How can a binder grip a surface where greasy side chains lie among charged and polar ones, spread over strands and loops? It has to cover the nonpolar parts without stranding the polar groups away from water. Here a nanobody (VHH) faces that problem on a DUF3221 domain-containing protein from Pontibacter.

Target sequence: MRRYLYILPFAALLLVGCQTQDGFQIPNTQPDIKGNITNIKKTNSKKKEGVAVILVESVEGMQTNHAKATLRIDGKTHIENTEGATLRLEHLREGHLVEAWFDEQVMESFPVQAHATAIRVSH

Starting nanobody: QLQLVESGGGLVQAGGSLRLSCTASGSTESMGWFRQGPGKEREFVAYIIIILDVIYYADSVKGRFTISRDNAKNTLYLQMNSLKSEDTAVYYCAAAEVIASGSGRVWGKGTRVTVSS

Backbone model:
């Protein structure tokens, strides 16, 4: 009886532990921009963390805080698909529909310039 | 620490031309020009996203101002033609640099342009 109870809690913890690999959670806020990647340049990232710069342009009728943004993407940027699976930088391509969240340091040029903390890819 | 030094401001008559320069102390991801006129908020003038090789202009300066750069010197130029009194402002160079939590913006001290009569 006592030995059975110890085994059950331990086994349950192991099953939960096998699911924990995502330390990041996309904010529960509206994205700062929703639009298509219309331009992308990936640097030779093998030397350091992967870095890219993307241009995102909203489409007519989208609810978005910004119509056009230039976003820096680096090793601090979380990228996922709509099902929550983590993606890597090489999965981003021109034409992808994305939602992006900025950190607090936004340059109010046109396009706006920001660092992306998270990107969700739809297509 | 990235630093930006502007030069080339001065007094010019309407219809005239000036060329501003901005030299960066190191590599930048983007560089551009903003300006602040008397009693106005700082406004965007022209900008280049260097890695994408794209250039943007404010509507108020399109066709009159041209941005260019010298990569060997880390220098951005603003050629200002057909100047108007509305172009009177302090012109600031800005550049993007990477900081701890994202991109930071570095500003120069500005160079004054006065367009007379």
């Amino acid at each position: 009886m006592r030995r059975y109870l110890y085994i059950l809690p331990f086994a349950a913890l192991l099953l939960v532990g096998c699911q924990t690999q995502d330390g990041f959670q996309i904010p529960n806020t509206q994205p700062d921009i929703k639009g298509n990647i219309t331009n992308i340049k990936k640097t030779n990232s093998k030397k350091k963390e992967g870095v890219a710069v993307i241009l995102v342009e909203s489409v007519e009728g989208m609810q978005t805080n910004h119509a056009k943004a230039t976003l820096r993407i680096d090793g601090k940027t979380h990228i996922e698909n709509t099902e929550g699976a983590t993606l890597r930088l090489e999965h981003l391509r021109e034409g992808h529909l994305v939602e992006a969240w900025f950190d607090e340091q936004v340059m109010e040029s046109f396009p706006v310039q920001a660092h992306a903390t998270a990107i969700r890819v739809s297509h | 620490q990235l630093q930006l030094v502007e030069s080339g401001g001065g007094l010019v008559q309407a219809g005239g031309s000036l060329r501003l320069s901005c030299t960066a102390s190191g590599s930048t991801e983007s560089m551009g020009w903003f300006r602040q006129g008397p009693g106005k908020e700082r406004e965007f003038v022209a900008y280049i996203i260097i890695i994408l090789d794209v250039i943007y202009y404010a509507d108020s300066v399109k066709g009159r101002f041209t941005i260019s750069r010298d990569n060997a010197k880390n220098t951005l130029y603003l050629q200002m033609n057909s100047l108007k009194s509305e172009d009177t402002a302090v012109y600031y160079c800005a550049a993007a640099e990477v900081i701890a939590s994202g991109s930071g913006r570095v500003w120069g001290k500005g160079t004054r342009v006065t367009v007379s009569s």

Residues are numbered sequentially along each chain, not by an antibody scheme, and replacements are always in the binder. All structures and effects on binding come from computation rather than experiment.

What does R105K do, given that binder Arg105 rests against target Met107? It is predicted to be tolerated, and the starting design stays. Lysine keeps that contact and hydrogen-bonds to the backbone of target Val106, so one long cation apparently substitutes for another.

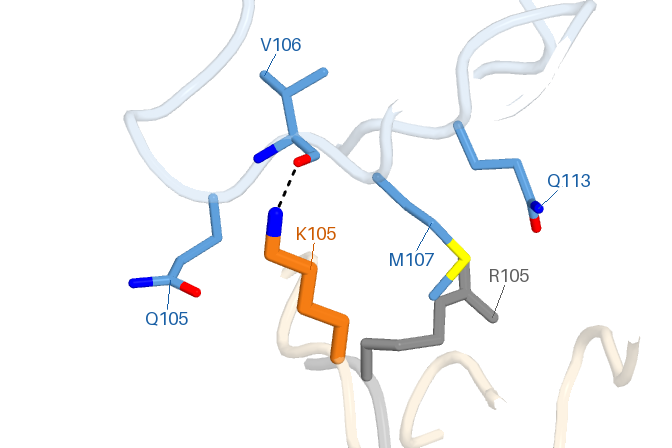
R105K beside target Gln105, Val106, Met107 and Gln113, with the old side chain gray, the new orange and the target blue. Only one of the repeated predictions is pictured each time, with dashes for its possible hydrogen bonds; the text goes by what most predictions agree on, which may be fewer bonds.

Binder Val54 only grazes target Asn39; how does V54I fare? The predicted effect is neutral, and it is not kept. Isoleucine merely brushes target Asn39 and Leu55, probably burying too little to matter.

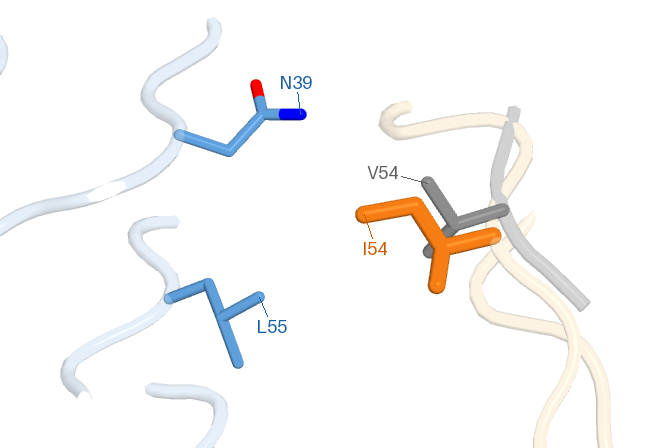
V54I with target Asn39 and Leu55.

What about S30N/I51V/S101A? Binder Ser30 hydrogen-bonds to target Gln113, Ile51 lies against target Lys41, Thr43 and Val53, and Ser101 skims target Asp103 and His115. This mutant is predicted to be damaging. It cannot be placed reliably on the target, and no single replacement can be blamed.

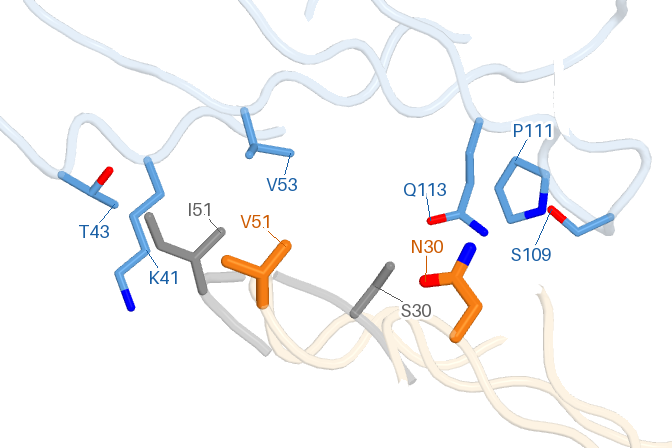
I51V and S30N with target Lys41, Thr43, Val53 and Gln113.

Does G104E matter, where binder Gly104 lightly touches target Gln105? It is predicted to be tolerated but is not carried forward. The glutamate finds no lasting partner and presumably stays in water.

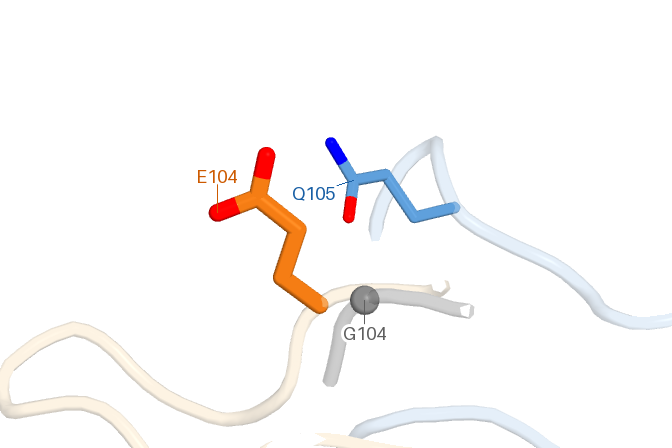
G104E with target Gln105.

How does S101N fare, replacing a serine at the fringe of target Asp103 and His115? The prediction hardly changes, so serine stays. Asparagine just reaches target Lys76, seemingly trading one marginal contact for another.

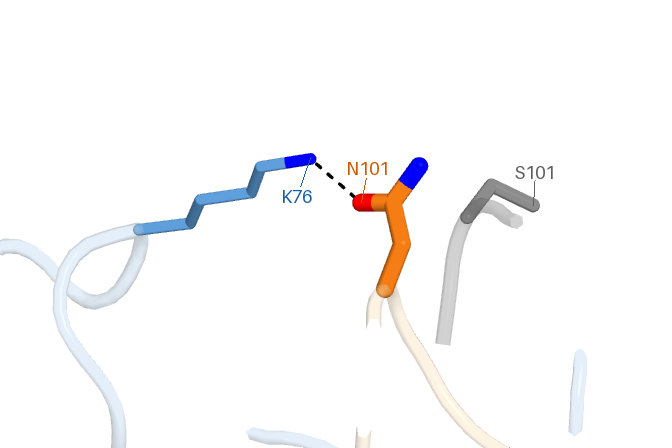
S101N near target Lys76, with the old binder laid onto the new pose.

Binder Leu52 nestles against target Asn39, Ile40, Lys41 and Val53; what follows from L52I? The predicted effect is probably negative. No dependable pose emerges, so it is only a guess that branching nearer the backbone fits this strand surface poorly.

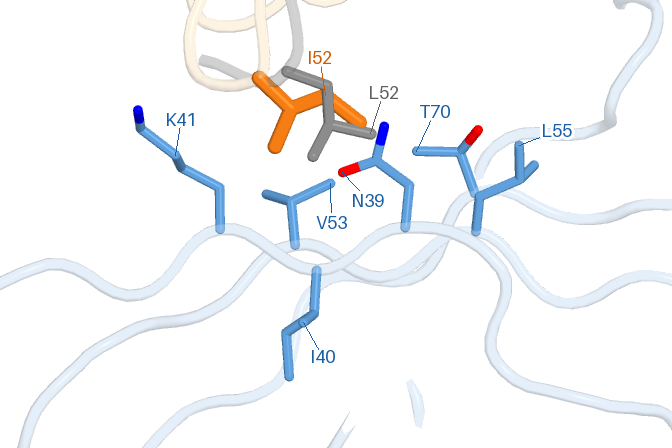
L52I with target Asn39, Ile40, Lys41 and Val53.

What comes of Y56I/A94I/A100L? Binder Tyr56 leans on target Pro111, Ala94 has no steady partner, and Ala100 grazes target Lys76. The mutant is predicted to be tolerated, leaving the starting design in place. Ile56 meets target Phe110 and Pro111, Leu100 meets target Arg72, and Ile94 remains unengaged. The added contacts bring no evident benefit.

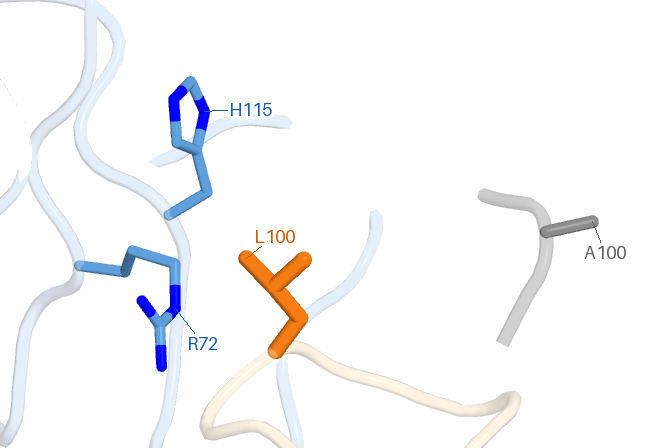
A100L near target Arg72 and His115, with the old binder laid onto the new pose.

And D29 in place of glutamate, as part of E29D/G104N/R105I? Binder Glu29 has no steady contact, Gly104 skims target Gln105, and Arg105 rests on target Met107. The predicted effect is positive, making this the best design so far. Ile105 lies against target Gln105 and Met107, Asn104 only brushes that glutamine, and Asp29 has no lasting partner in this model. Binder Phe34 also gains target Glu108. These contacts cannot tell us which replacement is responsible.

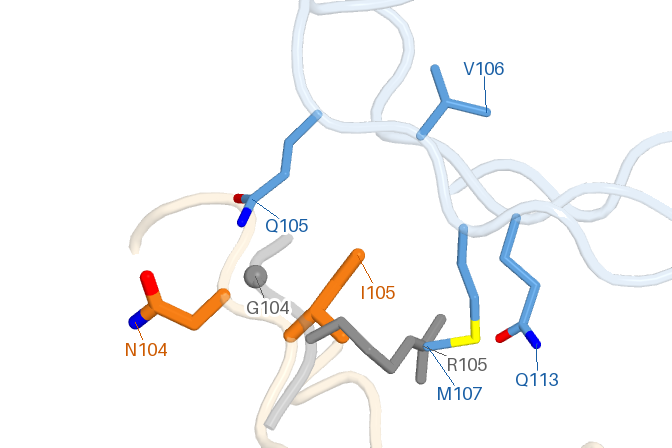
R105I and G104N with target Gln105, Val106 and Met107.

With those three retained, what does I51Q do to a residue touching target Lys41 and Val53? It is predicted to be damaging. Glutamine keeps only Val53, suggesting that a polar amide covers the lysine's hydrocarbon stem less well than isoleucine.

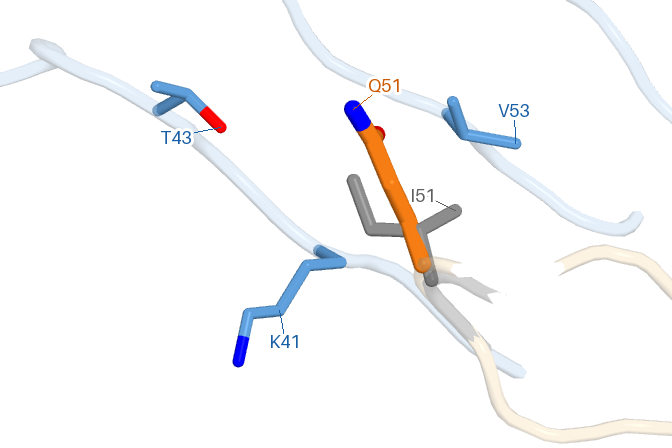
I51Q with target Lys41, Thr43 and Val53.

How about I51D/A95M/G102R, which alters the same isoleucine, an alanine grazing target Met107, and a glycine without steady contacts? The predicted effect is negative. Asp51 exchanges its packing for a backbone hydrogen bond to target Lys41, while Met95 and Arg102 scarcely reach target Met107 and Asp103, respectively. Lost nonpolar contact at binder position 51 is a plausible cause, though not isolated here.

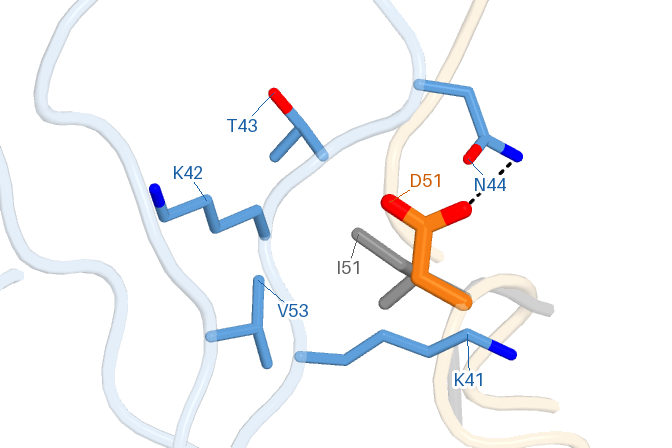
I51D with target Lys41, Thr43 and Val53.

Binder Glu97 lies at the edge of target Arg72; what if E97M removes its charge? The predicted effect is neutral, and glutamate stays. Methionine is equally peripheral, which suggests that this charge contributes little.

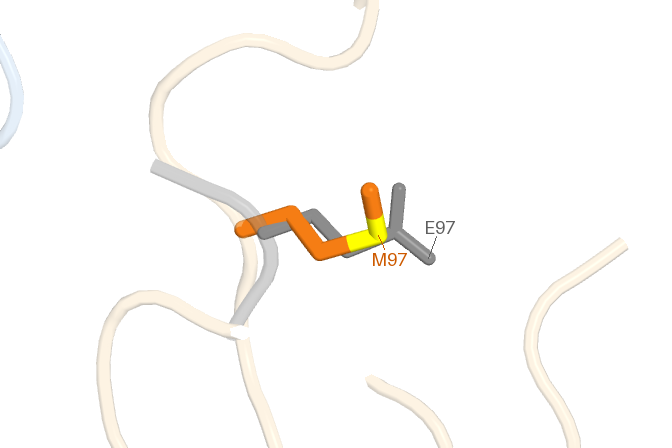
E97M, with no target residue close enough to draw.

Binder Ile105 touches target Gln105 and Met107; how does its isomer fare in I105L? The replacement is predicted to be damaging. Leucine retains Met107 but loses Gln105. Its different shape may matter, although the lost contact need not be the cause.

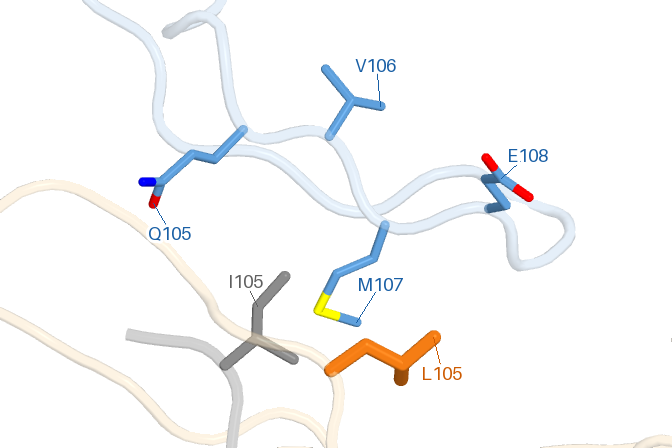
I105L with target Gln105, Val106, Met107 and Glu108.

What happens with A96L, where the alanine scarcely reaches target Met107 and Gln113? The predicted effect is strongly positive, and this mutant becomes the best design so far. Leucine presses against target Gln113 and Ala114, probably filling space that a methyl group leaves empty, even though binder Leu52 loses target Asn39.

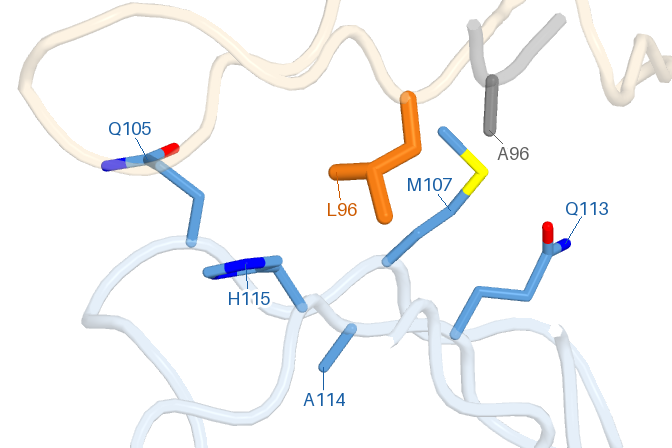
A96L with target Met107, Gln113, Ala114 and His115.

What does D29E/V98G/S103A do to this design? Binder Asp29 now forms a salt bridge with target Arg72, Val98 lies on target Arg72 and His115, and Ser103 skims target Asp103, Gln105 and His115. The combination is predicted to be damaging. Glu29 keeps the bridge and Ala103 remains peripheral, but Gly98 gives up valine's packing and binder Leu96 loses target Ala114. The cost may be shared.

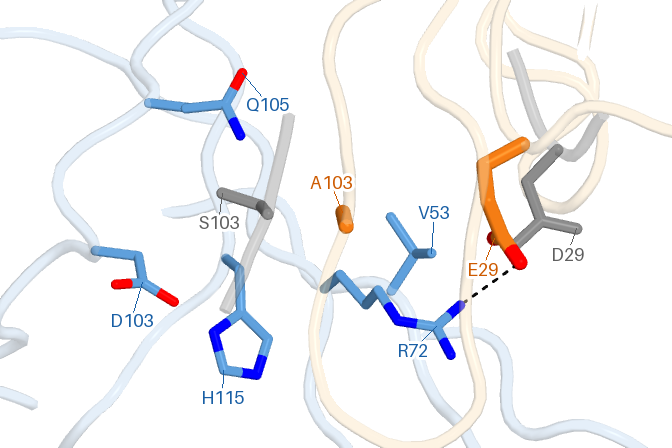
D29E and S103A with target Val53, Arg72, Asp103, Gln105 and His115.

What if the same aspartate and serine change along with binder Ile105, which touches target Gln105 and Met107, in D29E/S103G/I105L? Here the predicted effect is strongly negative. The salt bridge survives, Gly103 stays marginal, and Leu105 keeps both partners while adding a backbone hydrogen bond to target Gln105. The contacts do not explain the drop.

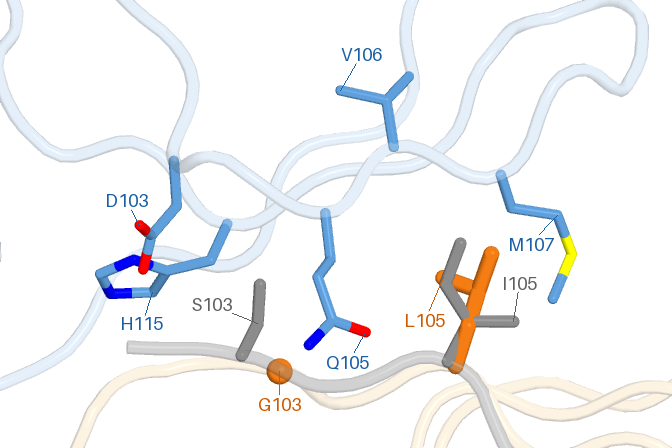
I105L and S103G with target Asp103, Gln105, Met107 and His115.

How does I105N fare, placing an amide where isoleucine meets target Gln105 and Met107? It is predicted to be tolerated, though isoleucine is retained. Asparagine keeps Met107 and hydrogen-bonds to the backbone of target Val106, while binder Trp107 gains contact with target Met107. These may offset the lost packing on Gln105.

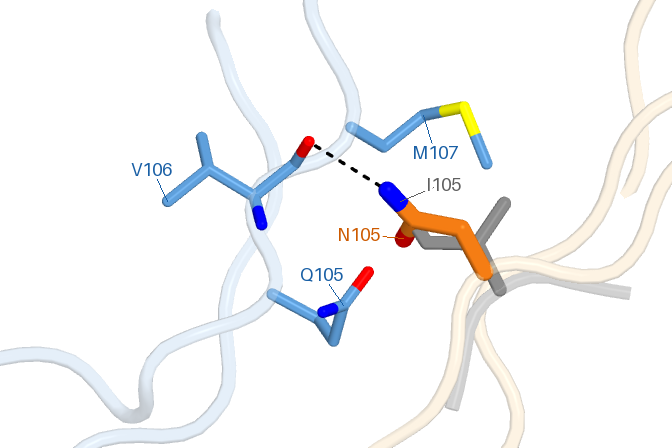
I105N with target Gln105, Val106 and Met107.

Binder Leu52 now contacts target Ile40, Lys41 and Val53; what does L52F bring? It is predicted to be advantageous and gives the best design so far. The ring keeps those partners and adds target Asn39, Ile54 and Leu55. A broad, flat side chain likely covers these strands more fully than either leucine or isoleucine.

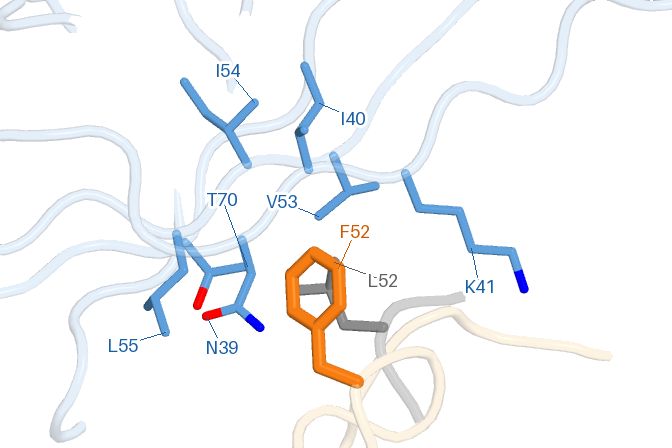
L52F with target Asn39, Ile40, Lys41, Val53, Ile54 and Leu55.

What does D29E do alone, when binder Asp29 touches target Val53 and pairs with target Arg72? It is predicted to be severely damaging. Glutamate keeps the salt bridge but loses Val53. Binder Ser30 also loses its hydrogen bond to Arg72, and binder Tyr47 and Tyr56 part from target Ser109 and Lys68. The extra methylene probably preserves the charge pair at the expense of its neighbours' fit.

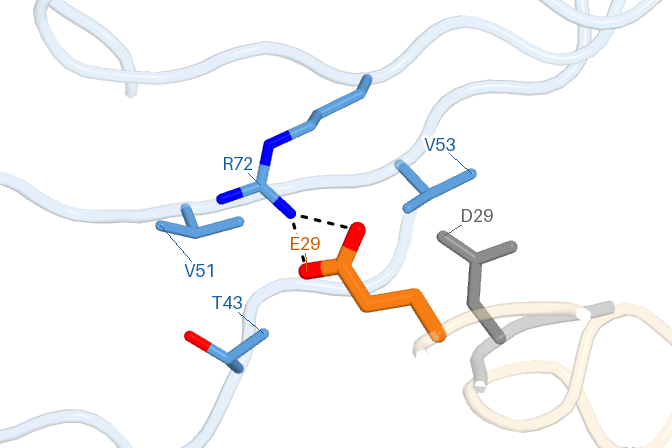
D29E with target Thr43, Val51, Val53 and Arg72.

The best design overall carries E29D/L52F/A96L/G104N/R105I. Its predicted advantage over the start is large, and its interface is modelled with confidence.

Final nanobody: QLQLVESGGGLVQAGGSLRLSCTASGSTDSMGWFRQGPGKEREFVAYIIIIFDVIYYADSVKGRFTISRDNAKNTLYLQMNSLKSEDTAVYYCAALEVIASGSNIVWGKGTRVTVSS

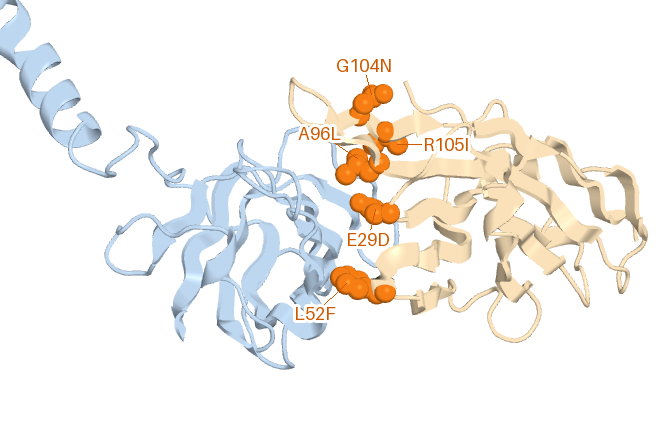
The final complex, with the target pale blue, the binder pale orange and side chains that differ from the start as orange spheres.

For this target, the predictions favor nonpolar side chains fitted against its strands: leucine at binder position 96 beside target Gln113 and Ala114, phenylalanine at 52 across target Asn39 to Lys41 and Val53 to Leu55, and isoleucine at 51 on target Lys41 and Val53. They also favor a short acid, binder Asp29, at target Arg72, with binder Ser30 hydrogen-bonding and Val98 packing nearby. Binder Phe34, Phe44, Tyr47 and Tyr56 cover the target loop from Met107 to Pro111, where binder position 105 accepts isoleucine or asparagine.

The predictions argue against glutamate at binder position 29, polar residues at 51, leucine at 105 and probably isoleucine at 52, while the single replacements tried at 54, 97, 101 and 104 change little. Where the fit is close, length and branching appear to matter even when charge and hydrophobicity stay much the same.